# Editing a minibinder against an Enterococcus HTH protein

The target was an HTH cro/C1-type domain-containing protein from Enterococcus.

Target sequence: MLVINLNRLKAERIANDMSEADLAEKLGISASIIYKYENGSRRISVDTFCKIADVLGFDESNINIFFTTKRD

Starting binder sequence: MIEEIERLIRSGDDESARRALERIARLVESAGALSPEHRAILEALVSGYIGPRADNRRILLSIARYVDKVDIDPGVREEILRIIREELQ

This is the structural model for those sequences.
């Protein structure tokens, strides 16, 4: 099944030369929330995920990169 | 220099990028010098290549940028960059 690849999310943030605080500022939330998203302790709403993807330079044509196939 | 690697990836074709990703996946499986965090992220990055061929170059670019930015074992970083040069030249 497809799942959101949280390690991909973290890697893409880093590839964009952004700290957790940098991304948090763009979203208007605290850096601790970004940390919780990235370690899986806090669920990401669809609305928030869309904002994150947009900030990182992704759109409808390439957003599938944030999903992976979970092995059984 | 990361700019050279980025240029190679952007100018390459999707099949060359896919071959590079397959080799990097094998490297990540066997590398003993990766921290658990770095291994988990690299495994995630390489496992994301599914579907249309256009995604493979984007995935490879993300891997290259990631290993350039983080404090990862230099041997692993250099082997990843070597794989990219070999497949994308």
């Amino acid at each position: 099944m497809l799942v959101i690849n949280l390690n991909r999310l973290k890697a893409e943030r880093i590839a964009n030369d952004m700290s957790e605080a940098d991304l948090a500022e763009k979203l208007g939330i605290s850096a601790s929330i970004i940390y919780k998203y990235e370690n899986g302790s806090r669920r990401i709403s669809v609305d928030t995920f869309c904002k994150i993807a947009d900030v990182l330079g992704f759109d409808e044509s390439n957003i599938n990169i944030f999903f992976t196939t979970k092995r059984d | 220099m990361i700019e050279e690697i980025e240029r190679l990836i952007r100018s390459g074709d999707d099949e060359s990028a896919r071959r590079a990703l397959e080799r990097i996946a094998r490297l990540v499986e066997s590398a003993g010098a990766l921290s658990p965090e770095h291994r988990a992220i690299l495994e995630a990055l390489v496992s994301g290549y599914i579907g249309p061929r256009a995604d493979n170059r984007r995935i490879l670019l993300s891997i290259a940028r990631y290993v350039d930015k983080v404090d990862i074992d230099p041997g692993v970083r250099e082997e990843i960059l070597r794989i990219i040069r070999e497949e994308l030249q």

Every verdict on binding came from a prediction, with structures and outcomes alike computed rather than measured.

## 1. E37D

E37D, in the binder's third helix, left predicted binding about the same, so the starting design remained the baseline. Glutamate had formed a salt bridge with target K10, whereas the shorter aspartate found no steady partner. Binder L45 also stopped packing against target R8. The bridge seemed dispensable, at least with the negative charge retained.

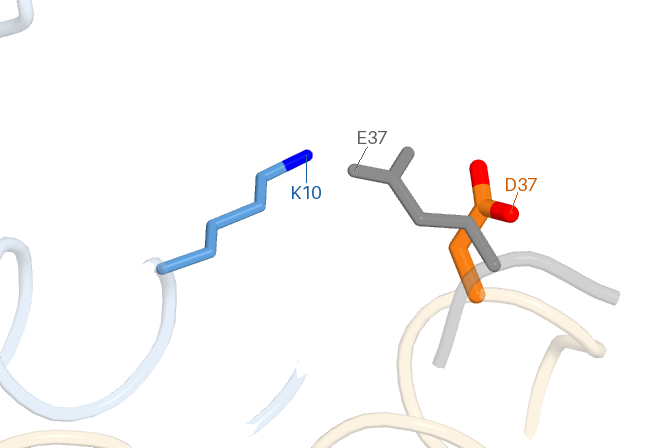
E37D beside target K10, with the old side chain in gray, the new one in orange and the target's residues in blue. Each close-up shows one of several predicted models, with close polar atoms joined by dashes; the text counts only contacts that most of the models share.

## 2. V28I

The calculation was indifferent to V28I in binder helix 2. Neither valine nor the slightly larger isoleucine made lasting contact with the target, and the edit was dropped.

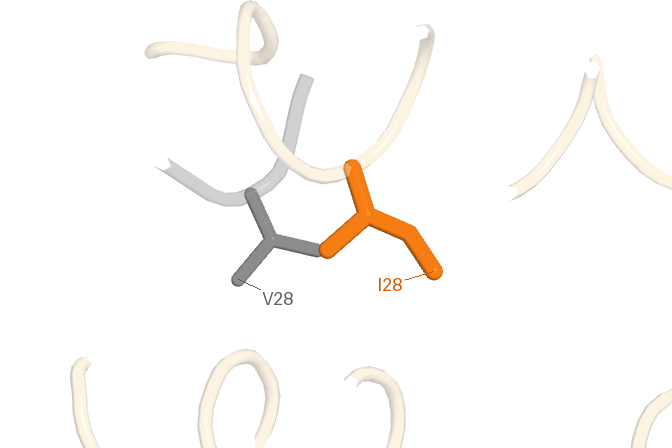
V28I, with no target residue near enough to be drawn.

## 3. A44R

A44R, in helix 3, was predicted to weaken binding and was discarded. Alanine had rested against target N7, but with arginine the binder could not be placed reliably. The long, charged side chain may have been hard to accommodate where a methyl group had sat.

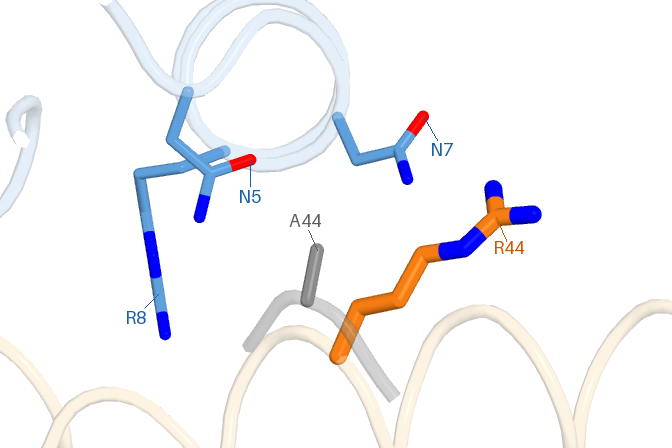
A44R with target N5, N7 and R8.

## 4. R58K

In helix 4, R58K scored level with the baseline. Lysine preserved the hydrogen bond to the backbone of target G57 and the packing against F58, and added contact with N62. Either long, positive side chain appeared to serve, and arginine stayed.

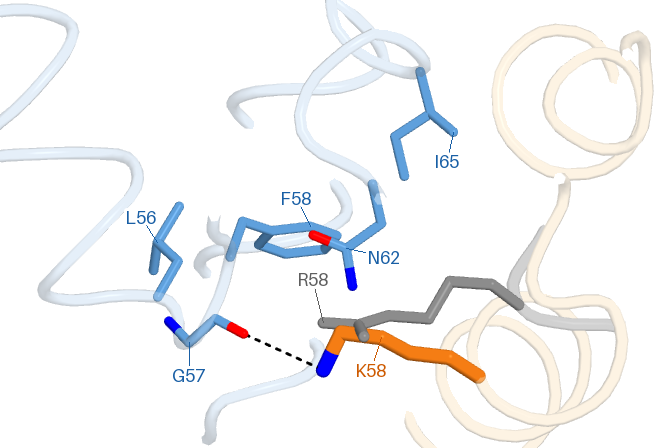
R58K among target L56, G57, F58, N62 and I65.

## 5. I50Q

The loop edit I50Q made no appreciable difference to predicted binding and was not kept. Isoleucine had only grazed target L2, N64 and T69, so little was apparently lost when the polar glutamine made no consistent contact.

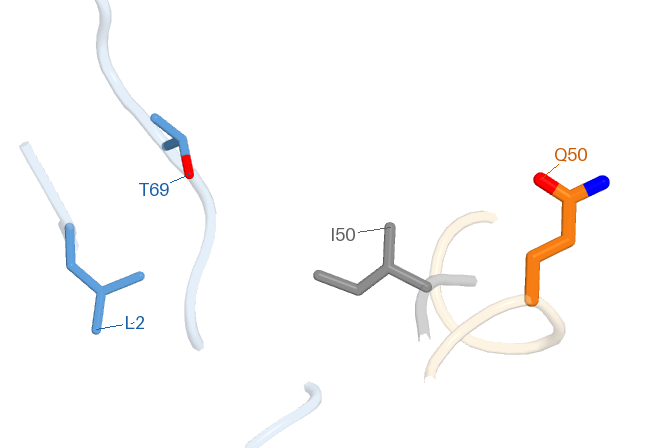
I50Q near target L2 and T69.

## 6. Y66Q

Y66Q, in helix 4, was disfavored by the calculation. Tyrosine had lain against target I14, and the glutamine variant had no dependable binding arrangement. A broad aromatic ring probably covered that hydrophobic side chain better than a flexible amide could. Tyrosine was retained.

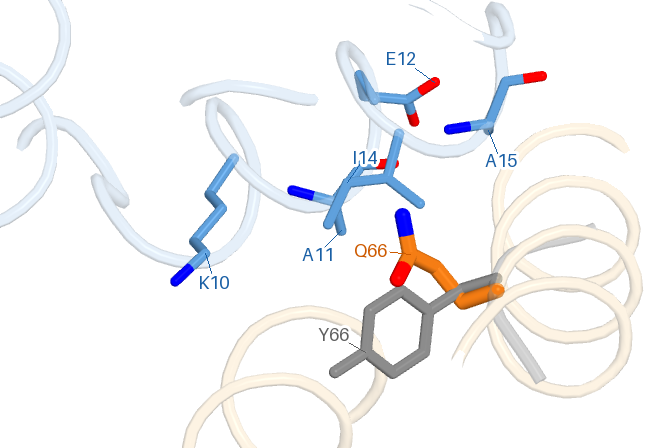
Y66Q overlaid on the earlier design's pose, with target K10, A11, E12, I14 and A15.

## 7. I59K

I59K, also in helix 4, was predicted to improve binding and became the baseline. Like isoleucine, lysine packed against target I65, presumably using its hydrocarbon stem. Elsewhere, binder S47 gained a backbone hydrogen bond to target R8, so the benefit may have come from a small adjustment of the surrounding interface.

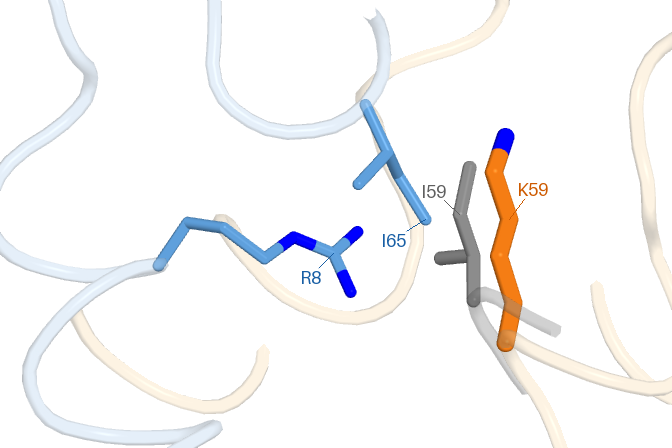
I59K with target R8 and I65.

## 8. A44L

A44L was predicted to destabilize the complex severely and was rejected. In the baseline, alanine nestled against target N7 and R8 and made a backbone hydrogen bond to R8. Leucine yielded no trustworthy placement. With both a charged and a hydrophobic replacement faring poorly, bulk looked like the shared problem.

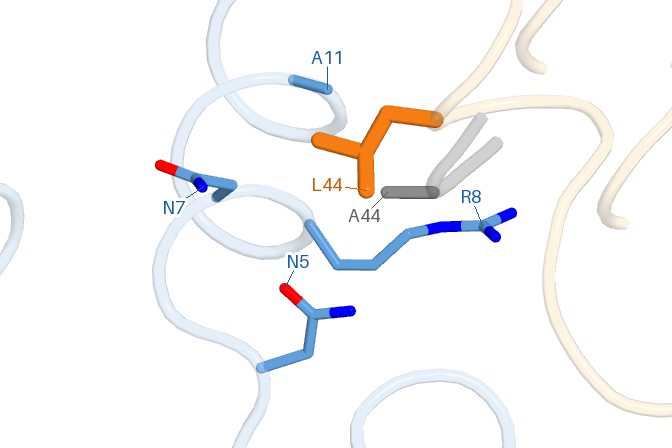
A44L beside target N5, N7, R8 and A11.

## 9. R58E

The charge reversal R58E scored below the baseline and was set aside. Arginine had hydrogen-bonded to the backbone of target L56 and G57 and leaned on F58. Glutamate, unable to donate hydrogen bonds to backbone carbonyls, bonded to target N62 instead.

Binder Y49 and I50 gained contacts with target N64 and T68, respectively, but binder S47 lost its bond to target R8 and binder K59 left target I65. The new contacts apparently did not cover the losses.

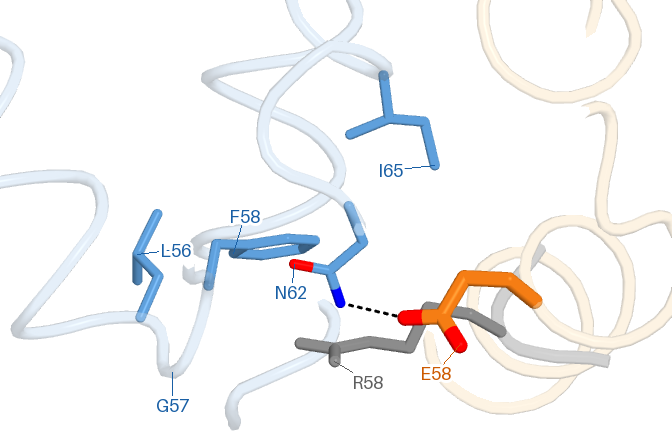
R58E among target L56, G57, F58, N62 and I65.

## 10. A44S

With A44S, predicted binding held steady, and the baseline kept alanine. Serine traded alanine's packing and backbone bond at target N7 and R8 for a hydrogen bond to N7. That tolerance suggested a tight site where a small polar group could still fit.

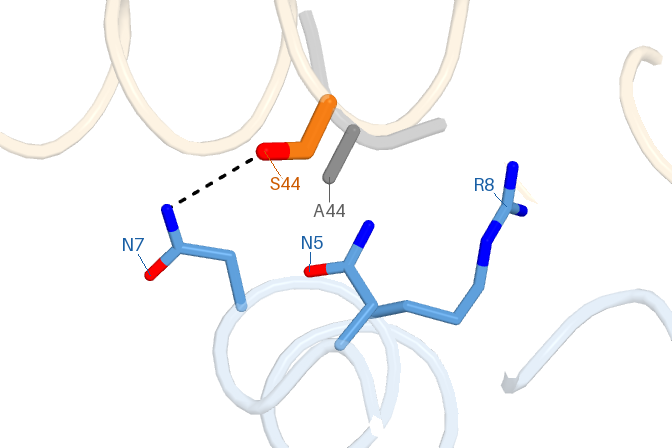
A44S near target N5, N7 and R8.

## 11. I41L

I41L, in helix 3, was predicted to strengthen binding greatly and was carried forward alongside I59K. Leucine touched the same target residues as isoleucine, N7, K10 and A11, while binder L45 gained packing against target E12. Moving the side chain's branch away from the backbone may have let the helix settle better, though the contacts hardly explained so large a gain.

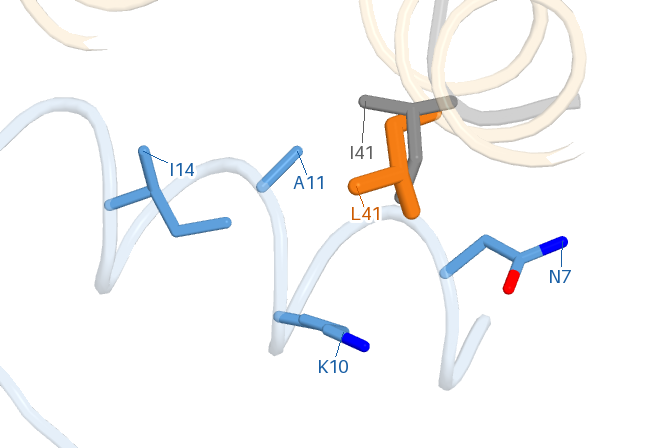
I41L with target N7, K10, A11 and I14.

## 12. I50E

I50E was neither favored nor disfavored by the calculation and was left behind. Neither side chain engaged the target steadily from this loop position. Binder R58 lost its hydrogen bond to the backbone of target L56, at no evident cost.

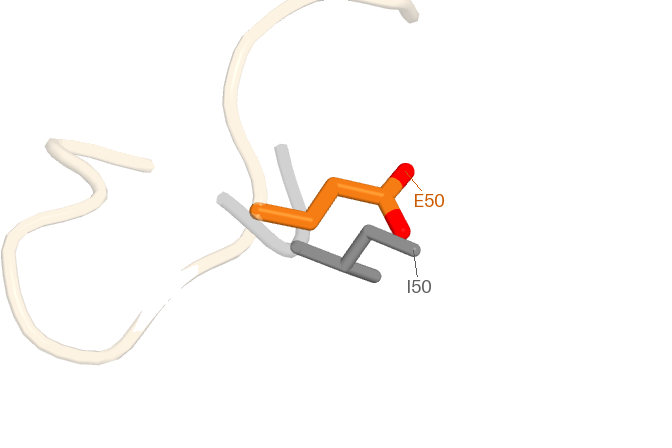
I50E, with no target residue close enough to show.

## 13. A44V

A44V scored far below the baseline and was not adopted. Valine preserved the packing against target N7 and R8 and the backbone bond to R8. However, binder L45 lost contact with target E12, and binder Y66 with target A11. The branched side chain may have wedged the two surfaces apart while keeping its own contacts.

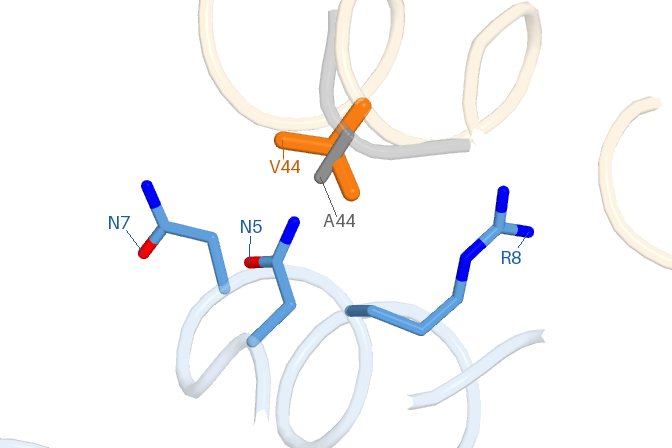
A44V beside target N5, N7 and R8.

## 14. R53Y

Predicted binding was essentially unchanged by the loop edit R53Y, so the baseline stood. Arginine had merely brushed target N64, and tyrosine found no regular partner for its ring.

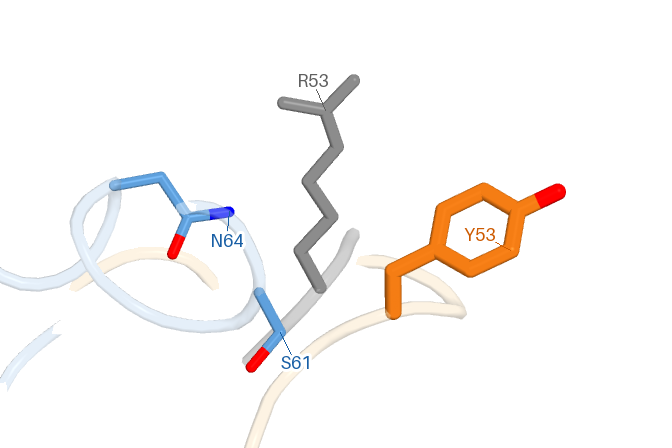
R53Y near target S61 and N64.

## 15. L45D

L45D, in helix 3, was predicted to impair binding sharply and was discarded. Leucine had sat against target R8, A11 and E12, with a backbone hydrogen bond to R8. Aspartate gave no reliable complex, plausibly because it removed hydrophobic surface and brought a negative charge close to target E12.

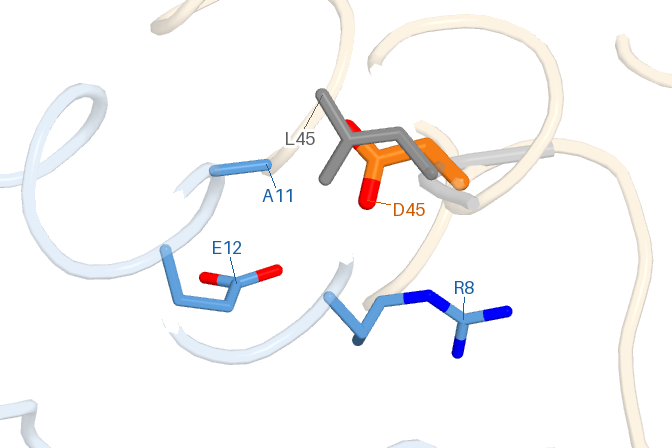
L45D with target R8, A11 and E12.

## 16. E37S

The calculation strongly disfavored E37S, and glutamate stayed. Serine could not form the salt bridge to target K10, and the binder's placement became uncertain. Since aspartate had been tolerated in step 1 without a steady bridge, the negative charge may have mattered more than the exact pairing.

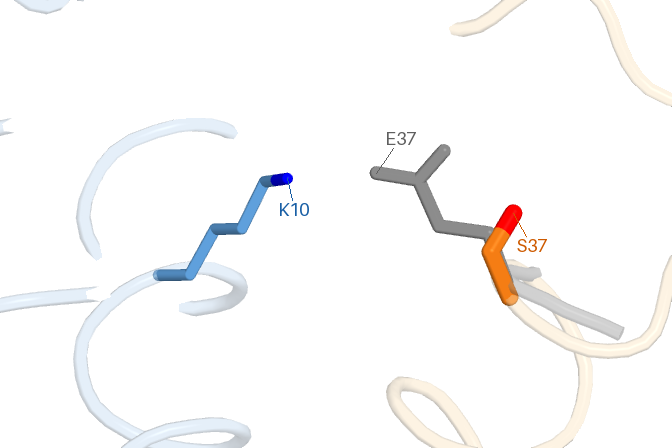
E37S superimposed on the earlier design's pose, beside target K10.

## 17. E37F

E37F was predicted to weaken binding greatly and was dropped. With phenylalanine replacing the acidic partner of target K10, no convincing arrangement emerged. Hydrophobic surface seemed a poor substitute for charge here.

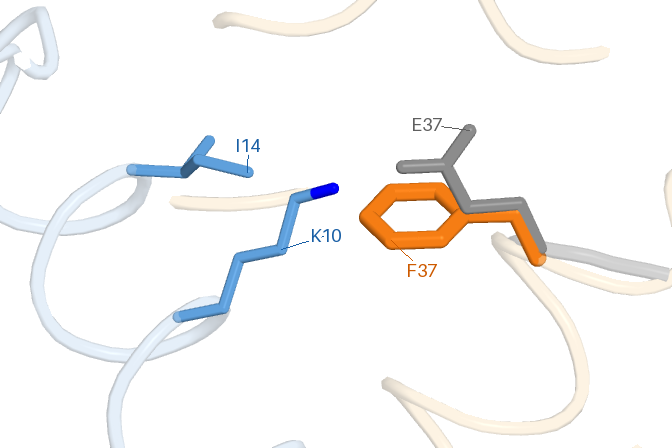
E37F laid over the earlier design's pose, with target K10 and I14.

## 18. E37W

E37W scored far below the baseline, which remained in place. Tryptophan likewise removed the charge facing target K10 and left the binding geometry unresolved. Small and large neutral residues had now fared badly, pointing to charge rather than size.

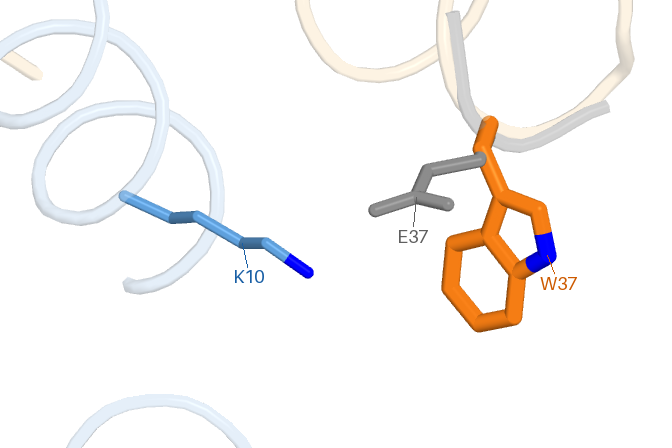
E37W overlaid on the earlier design's pose, near target K10 and I14.

## 19. D55L

The loop edit D55L was predicted to stabilize the complex and was kept. Aspartate had made no steady contact, whereas leucine packed against target N62 and I65, giving the hydrophobic I65 a nonpolar neighbor.

Nearby, binder S47 gained a hydrogen bond to target N5, binder Y49 met target I65, and binder I50 formed a backbone-to-backbone hydrogen bond with target F67. In exchange, target R8 lost its packing with binder L45 and its bond with S47, and binder R58 released the backbone of target L56. The gain probably reflected both leucine's own packing and a reseated loop.

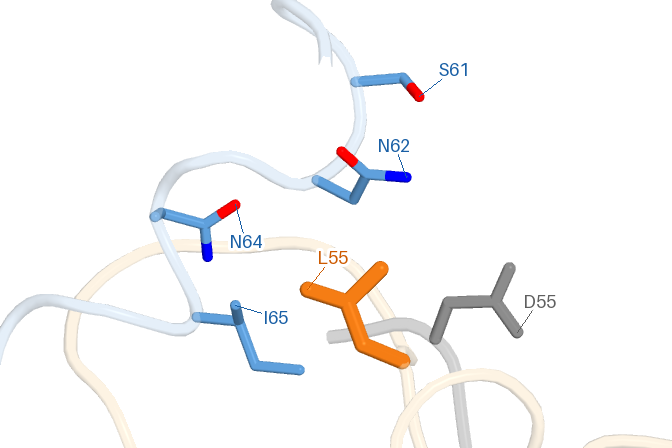
D55L among target S61, N62, N64 and I65.

## The resulting design

The best design combined I59K, I41L and D55L. It scored far above the start, and its interface was predicted with confidence.

Final binder sequence: MIEEIERLIRSGDDESARRALERIARLVESAGALSPEHRALLEALVSGYIGPRALNRRKLLSIARYVDKVDIDPGVREEILRIIREELQ

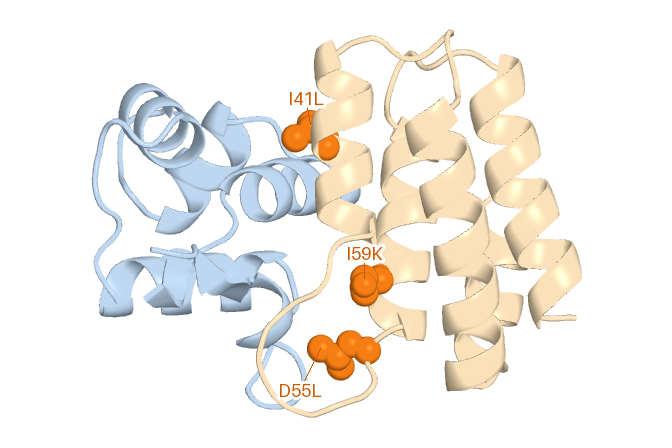
The whole final complex, with the target in pale blue, the binder in pale orange and side chains that differ from the start as orange spheres.

## What this target wants from a binder

Along binder helix 3, the predictions favored an acidic residue at 37 near target K10, leucine at 41 against target N7, K10 and A11, and leucine at 45 against target A11 and E12. Position 44, beside target N7, did best with a small residue, alanine or serine.

In helix 4, they favored arginine or lysine at 58 to bond with the target's G57 backbone, lysine over isoleucine at 59 despite the like charge of nearby target R8, and tyrosine at 66 against target I14. In the loop, leucine at 55 was preferred against target N62 and I65. The edits tried at 28, 50 and 53 mattered little, although 50 and 53 engaged the target more fully in the final model and were not retested there.

The changes to avoid, according to the predictions, were a neutral residue at 37, anything bulkier than serine at 44, an acid at 45 or 58, and trading the ring at 66 for glutamine.